Q: The target is a DUF302 domain-containing protein from Thiospirillum jenense: MVAGHLRAYRILTACNPCLVQQALRSEPNIGLLFPCNIVVREGSSGYVTVAFLDPILAVQRIENPSITTIAVEIRHCFDRIIQTLPSNEYLYV

The starting minibinder is: HPYPPDDDPYFGAVAPGGGPLLAVRMRARKMTADHFERLADLIERLAQGEDPARMRAAREEVLREAN

Modelled complex:
């Protein structure tokens, strides 16, 4: 909604539930990071921004290869979304 | 108006959990609340695994209306 200068904002969950269950077996507290959220929001004037936390960097300090493998799979999902969205956009990492 | 990195508080910001952002921007110069919700719904369906080709026409129509 853009009434009275309020910016539109949605939080989406993007995750294969099987990947989250697999991660929980290895790292019970991973629910703080997974499933990774997607933010869709009104950005700067005339833009809609879709933003993601890079899951590979998010789990880097855990140093658990099983979790890193799952984060790579989540990143592939995010890359697919990015590649599908229309092309008038900068991608900032 | 393209924004340099310093004009958007989420642009270049550290996300919750300490990692850097991946971001895409879609131009929507005439966006209404209806356009925004339709785009968000389509992105949610894409995030849940729906075939991008099945949604292409709807996505293109919302963006055409918003520009």
């Amino acid at each position: 909604m853009v009434a009275g200068h309020l910016r539109a904002y949605r939080i989406l969950t993007a995750c294969n539930p099987c990947l989250v269950q697999q991660a929980l077996r290895s790292e019970p507290n991973i629910g703080l990071l997974f499933p990774c959220n997607i933010v869709v929001r009104e950005g700067s004037s005339g833009y809609v921004t879709v933003a993601f936390l890079d899951p590979i960097l998010a789990v880097q300090r855990i140093e658990n290869p099983s979790i890193t493998t799952i984060a790579v799979e989540i990143r592939h999902c995010f890359d697919r979304i990015i590649q599908t969205l229309p092309s008038n956009e900068y991608l900032y990492v | 108006h393209p924004y340099p990195p310093d004009d958007d508080p989420y642009f270049g910001a550290v996300a919750p959990g300490g990692g850097p952002l991946l971001a895409v921007r879609m131009r929507a110069r005439k966006m209404t609340a209806d356009h925004f919700e339709r785009l968000a719904d389509l992105i949610e369906r894409l995030a849940q695994g729906e075939d991008p080709a099945r949604m292409r026409a709807a996505r293109e129509e919302v963006l055409r209306e918003a520009n």

Where do they meet?

A: A binder strand pairs with the target strand carrying Val48, Val50 and Phe52. The binder's first helix lies across target Arg10, Leu12 and Val40, and its second reaches target Thr84 and Pro86. All structures and changes in binding here are predictions, not measurements.

Q: What do L21Q and D34E do together?

A: Binder Leu21, on the strand, grazes target Phe52, Tyr92 and Val93; binder Asp34, in the first helix, has no stable contact. The variant scores below the starting design, our initial reference. Gln21 meets target Ala51 and forms a backbone hydrogen bond with Val93, while binder Glu34 stays free. Neither substitution can be blamed separately here.

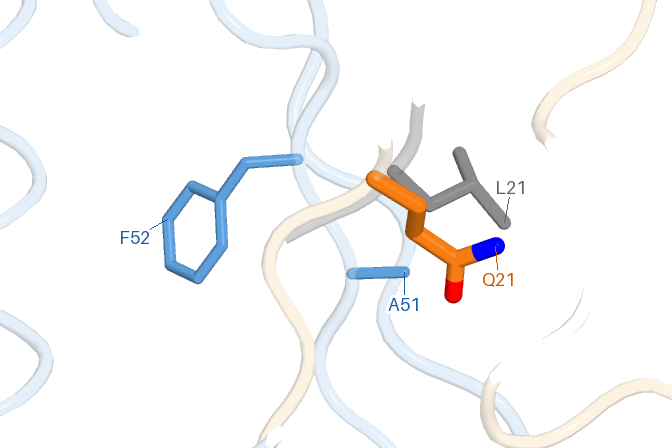
L21Q is shown with the old side chain gray, the new one orange, and target Ala51 and Phe52 blue. In every panel, a dashed line is a polar contact in that particular model; the text counts only contacts that most of the models share.

Q: And A23I with A28S?

A: Binder Ala23, on the strand, rests against target Ala51; binder Ala28, in a loop, bonds backbone to backbone with target Gly46. Predicted binding is reduced. Serine keeps that bond and isoleucine gains one to target Leu91, but the Ala51 packing goes. A branched side chain may fit poorly, though neither change is isolated.

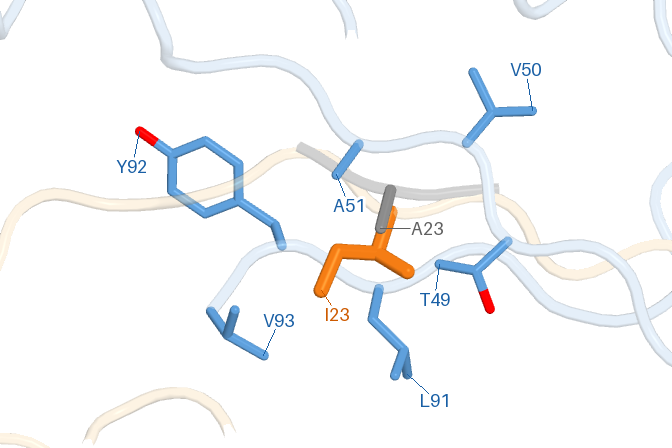
A23I is shown among target Thr49, Val50, Ala51 and Leu91.

Q: What about L21Q alone?

A: Replacing just that lightly touching leucine gives a poorer predicted binder. Glutamine again contacts target Ala51 and Val93, while binder Leu22 loses target Asp54 and binder Gln48 loses target Thr13. Those losses may outweigh the gains.

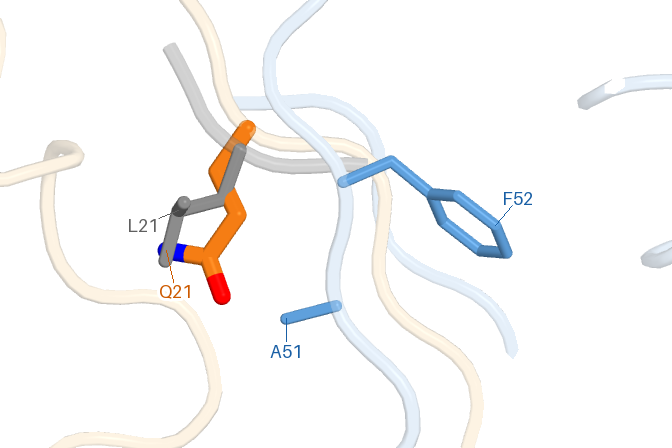
L21Q appears beside target Ala51 and Phe52.

Q: And L21Q with R59I?

A: Besides Leu21, this replaces binder Arg59, which hydrogen-bonds from the second helix to target Thr84's backbone. The modelled interface improves, and this variant becomes the reference. Ile59 packs against target Pro86, while binder Arg56 takes over the Thr84 bond. Since L21Q alone scores lower, R59I makes the difference, probably by giving the proline ring a nonpolar partner.

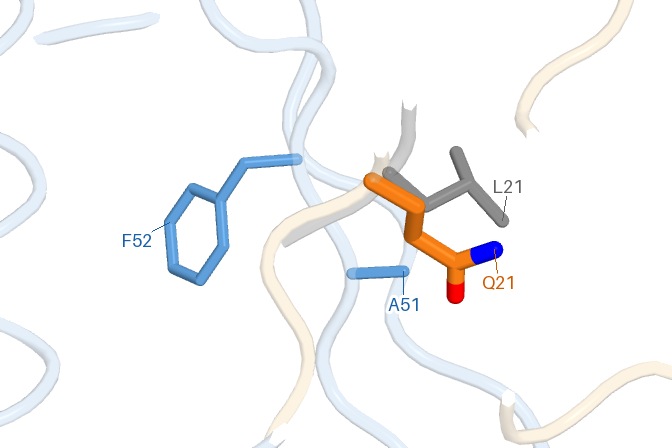
L21Q, here paired with R59I, appears beside target Ala51 and Phe52.

Q: What does F11L do?

A: Binder Phe11, in a loop, lies against target Thr49 and Leu91. Predicted binding is unchanged, so the reference stays. Leucine only brushes target Arg41 and Thr49, suggesting the ring's packing contributes little.

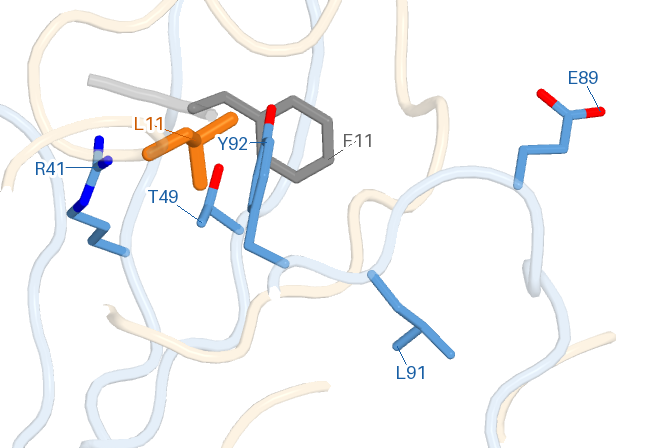
F11L is shown near target Arg41, Thr49 and Leu91.

Q: How about F36D?

A: Binder Phe36, in the first helix, nestles among target Ala8, Tyr9, Arg10, Val40 and Arg41. The substitution is predicted to weaken binding. Aspartate retains only Ala8; a short, charged group probably cannot replace the ring's broad nonpolar surface.

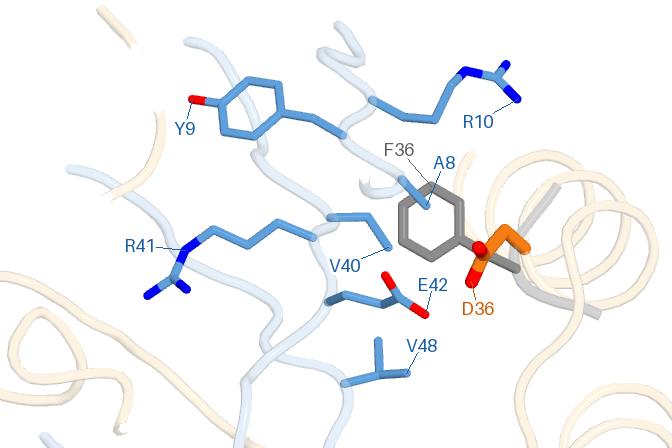
F36D is shown among target Ala8, Tyr9, Arg10, Val40 and Arg41.

Q: And R29H?

A: Binder Arg29, in a loop, skims target Gly46. The variant scores level with the reference. Histidine makes the same faint contact, so neither side chain seems important.

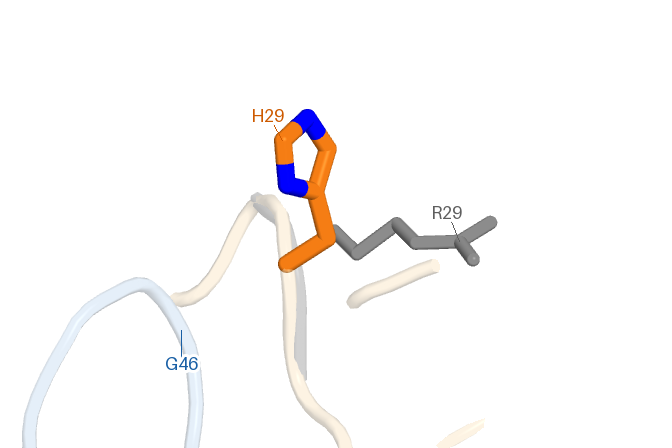
R29H appears beside target Gly46.

Q: What happens with A13L?

A: Binder Ala13, also in a loop, scarcely reaches target Val93. Predicted binding stays about the same. Leucine finds no lasting partner, so its added surface apparently goes unused.

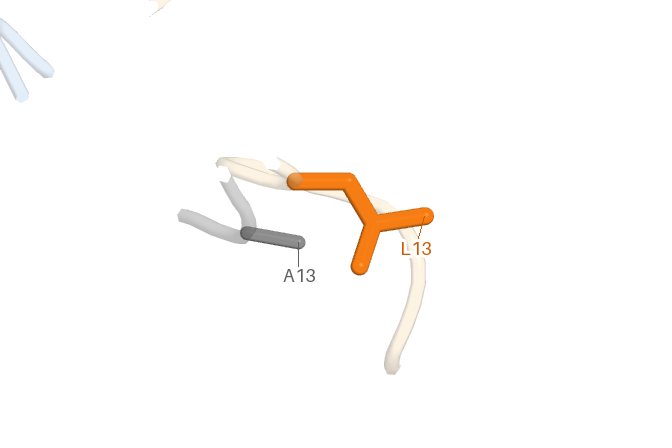
A13L is shown with no target residue close enough to draw.

Q: What about F36R?

A: This replaces the binder ring lying between target Ala8 to Arg10 and Val40 to Arg41. The modelled interface deteriorates. Arginine, like aspartate, keeps only target Ala8. With both charges disfavored, lost aromatic packing is the likely common cause.

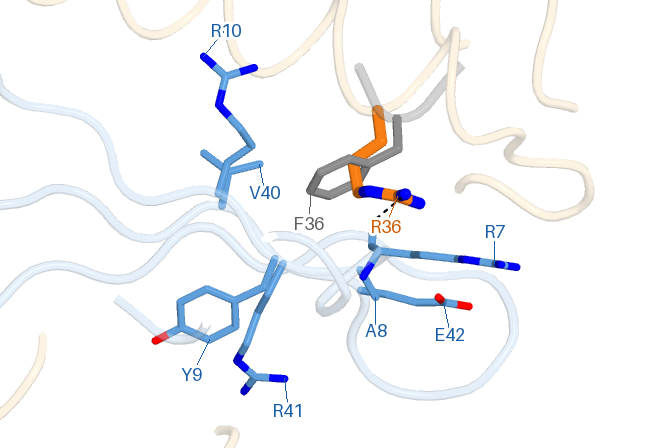
F36R is shown among target Ala8, Tyr9, Arg10, Val40 and Arg41.

Q: And G19I?

A: Binder Gly19, in the loop before the strand, has no consistent contact. Predicted binding is improved, and Ile19 joins Gln21 and Ile59 in the reference. It only grazes target Leu53 and Val93, which hardly explains the gain. Replacing flexible glycine may steady the approach to the strand.

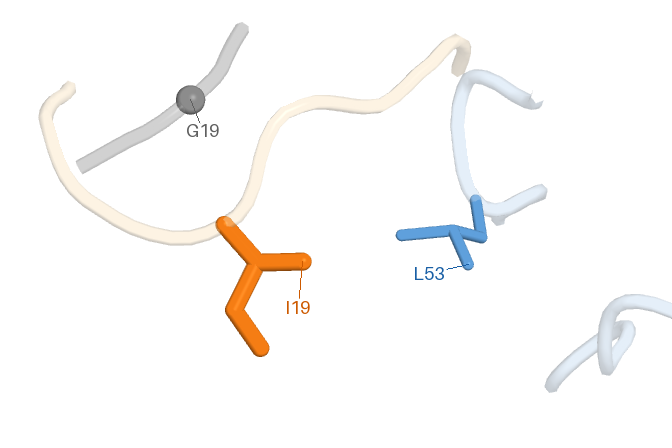
G19I appears near target Leu53, with the old binder laid onto the new pose.

Q: What does D6T do?

A: Binder Asp6, in a loop, lightly touches target Ser44. The variant is an equivalent predicted binder. Threonine makes no steady contact, but there was probably little to lose.

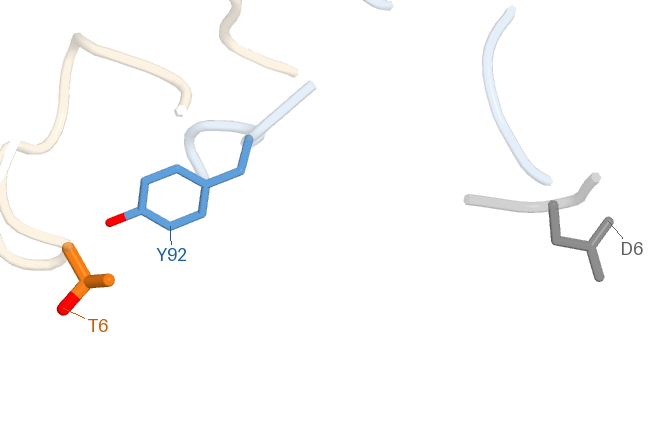
D6T appears near target Tyr92, with the old binder laid onto the new pose.

Q: How about Q21L with I59M?

A: Binder Gln21 packs against target Val93 and bonds to its backbone; binder Ile59 rests on target Pro86. Predicted binding is unchanged. Leucine merely brushes target Phe52, Leu53 and Asp54, while methionine covers target Leu85 and Pro86. Another nonpolar residue seems acceptable at 59, though the two effects could offset each other.

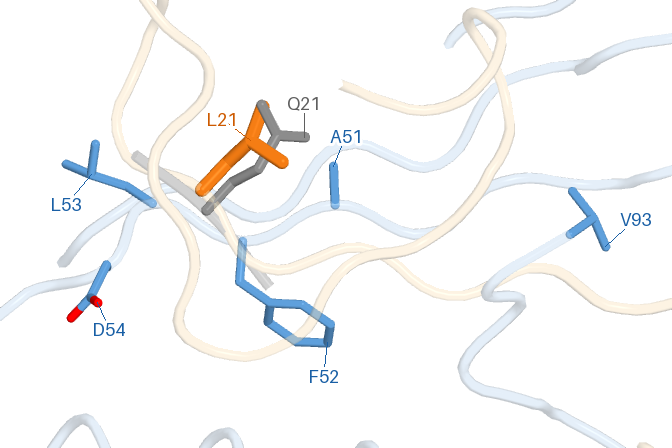
Q21L is shown near target Phe52, Leu53, Asp54 and Val93.

Q: And F11L on the present reference?

A: Binder Phe11 still contacts target Thr49 and Leu91. The variant again scores about even. Leucine retains Leu91, and the ring again looks dispensable.

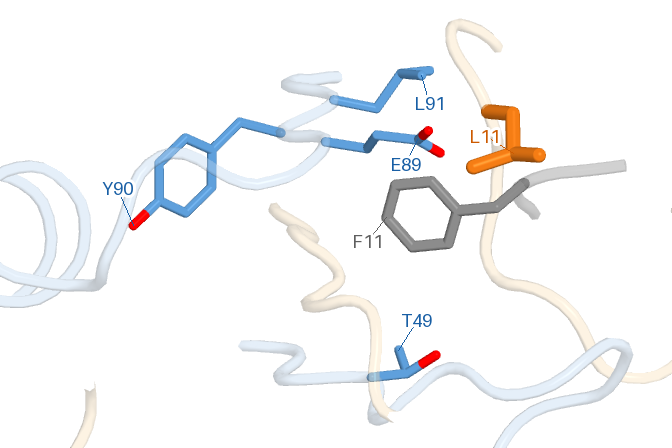
F11L is shown near target Thr49 and Leu91.

Q: What about A40S?

A: Binder Ala40, in the first helix, sits against target Arg10 and Val40. Predicted binding holds steady. Serine keeps only Arg10, and is presumably small enough to fit.

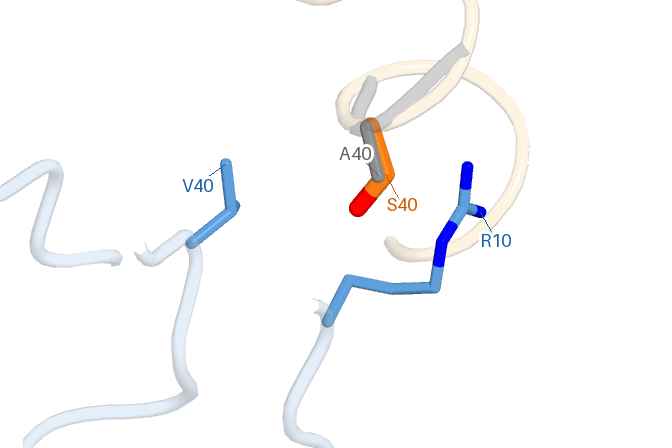
A40S appears beside target Arg10 and Val40.

Q: And Y10K?

A: Binder Tyr10, in a loop, leans on target Leu91 and Val93. The modelled interface is no better or worse. Lysine hardly reaches target Glu89, and binder Asp8 loses its salt bridge to target Arg41, suggesting these loop contacts are expendable.

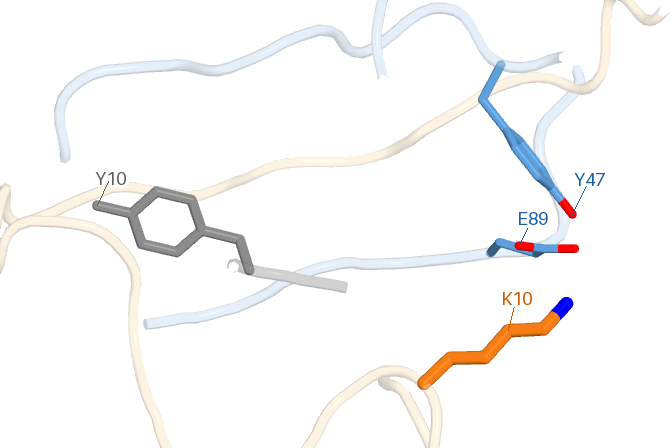
Y10K appears near target Tyr47 and Glu89, with the old binder laid onto the new pose.

Q: What do D8E and A40M do?

A: Binder Asp8, in the loop, pairs with target Arg41 and touches Ser44; binder Ala40 meets target Arg10 and Val40. The variant scores below the reference. Glutamate loses both contacts, while methionine adds target Leu12. Because the salt bridge seems expendable, crowding by methionine is plausible, but neither substitution is isolated.

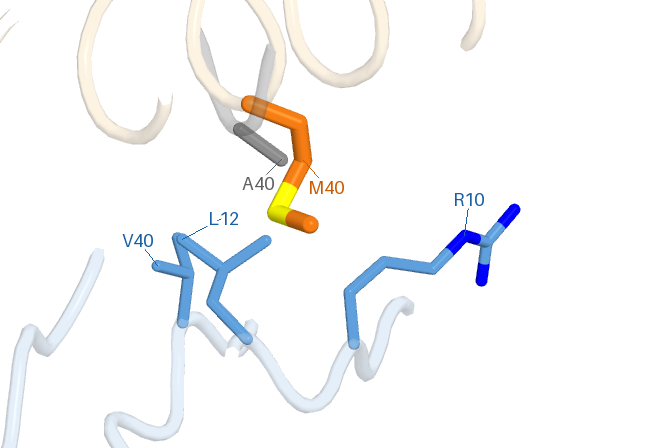
A40M is shown against target Arg10, Leu12 and Val40.

Q: How about Y3F?

A: Binder Tyr3, near the N-terminus, has no stable target contact. Predicted binding is unaffected. Phenylalanine has none either, so the hydroxyl appears irrelevant to the interface.

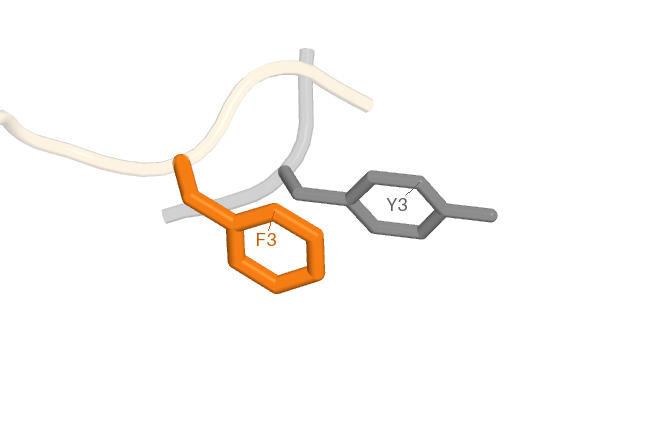
Y3F is shown with the old binder laid onto the new pose and no target residue nearby.

Q: And L46Y?

A: Binder Leu46, in the first helix, packs against target Ile81 and Thr84. The variant is a poorer predicted binder. Tyrosine keeps both contacts and adds hydrogen bonds to target Thr84 and the Arg80 backbone, so the contacts do not explain the decline. Its larger ring may fit less comfortably.

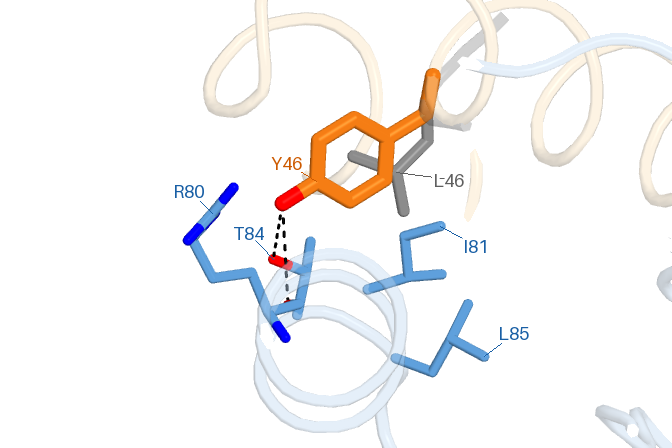
L46Y is shown against target Arg80, Ile81, Thr84 and Leu85.

Q: What about D8L with V24L?

A: Binder Asp8 contacts target Arg41 and Ser44. Binder Val24, on the strand, bonds to target Val50's backbone and packs among Val50, Ile82, Ser87 and Tyr90. Predicted binding is unchanged. Leu24 keeps valine's contacts and adds target Leu85, while binder Leu8 only skims target Tyr90. Binder Asp6 takes over the salt bridge to target Arg41, perhaps compensating.

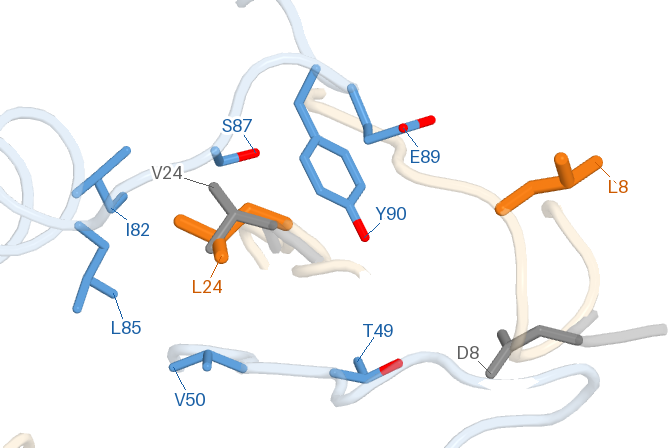
V24L and D8L are shown with target Val50, Ile82, Leu85, Ser87 and Tyr90.

Q: Which design comes out best overall?

A: The one carrying G19I, L21Q and R59I, a far better predicted binder than the start: HPYPPDDDPYFGAVAPGGIPQLAVRMRARKMTADHFERLADLIERLAQGEDPARMRAAIEEVLREAN

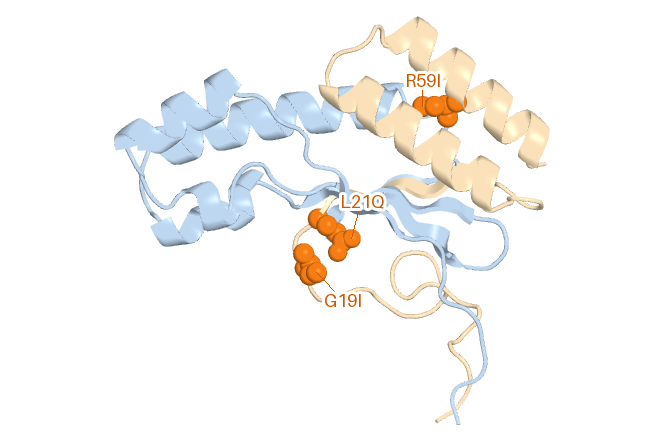
The final complex shows the target in pale blue, the binder in pale orange and the changed side chains as orange spheres.

Q: What does this target want from a binder?

A: The predictions favor a strand whose residues 22, 24 and 26 pair with the backbone of target Phe52, Val50 and Val48 and supply nonpolar side chains. In the first helix, they favor phenylalanine at 36, leucine at 46 and probably a small residue at 40. Binder Ile43 covers target Leu12 and Val40, and binder Glu37, Asp41 and Glu44 form salt bridges with target Arg10, though no variant tests these. The models also prefer a nonpolar residue at 59 against target Pro86, and isoleucine over glycine at 19.

They disfavor charge at binder position 36, tyrosine at 46, L21Q on its own, and the pairs A23I with A28S and D8E with A40M. The single substitutions at loop positions 3, 6, 10, 11, 13 and 29 make little predicted difference.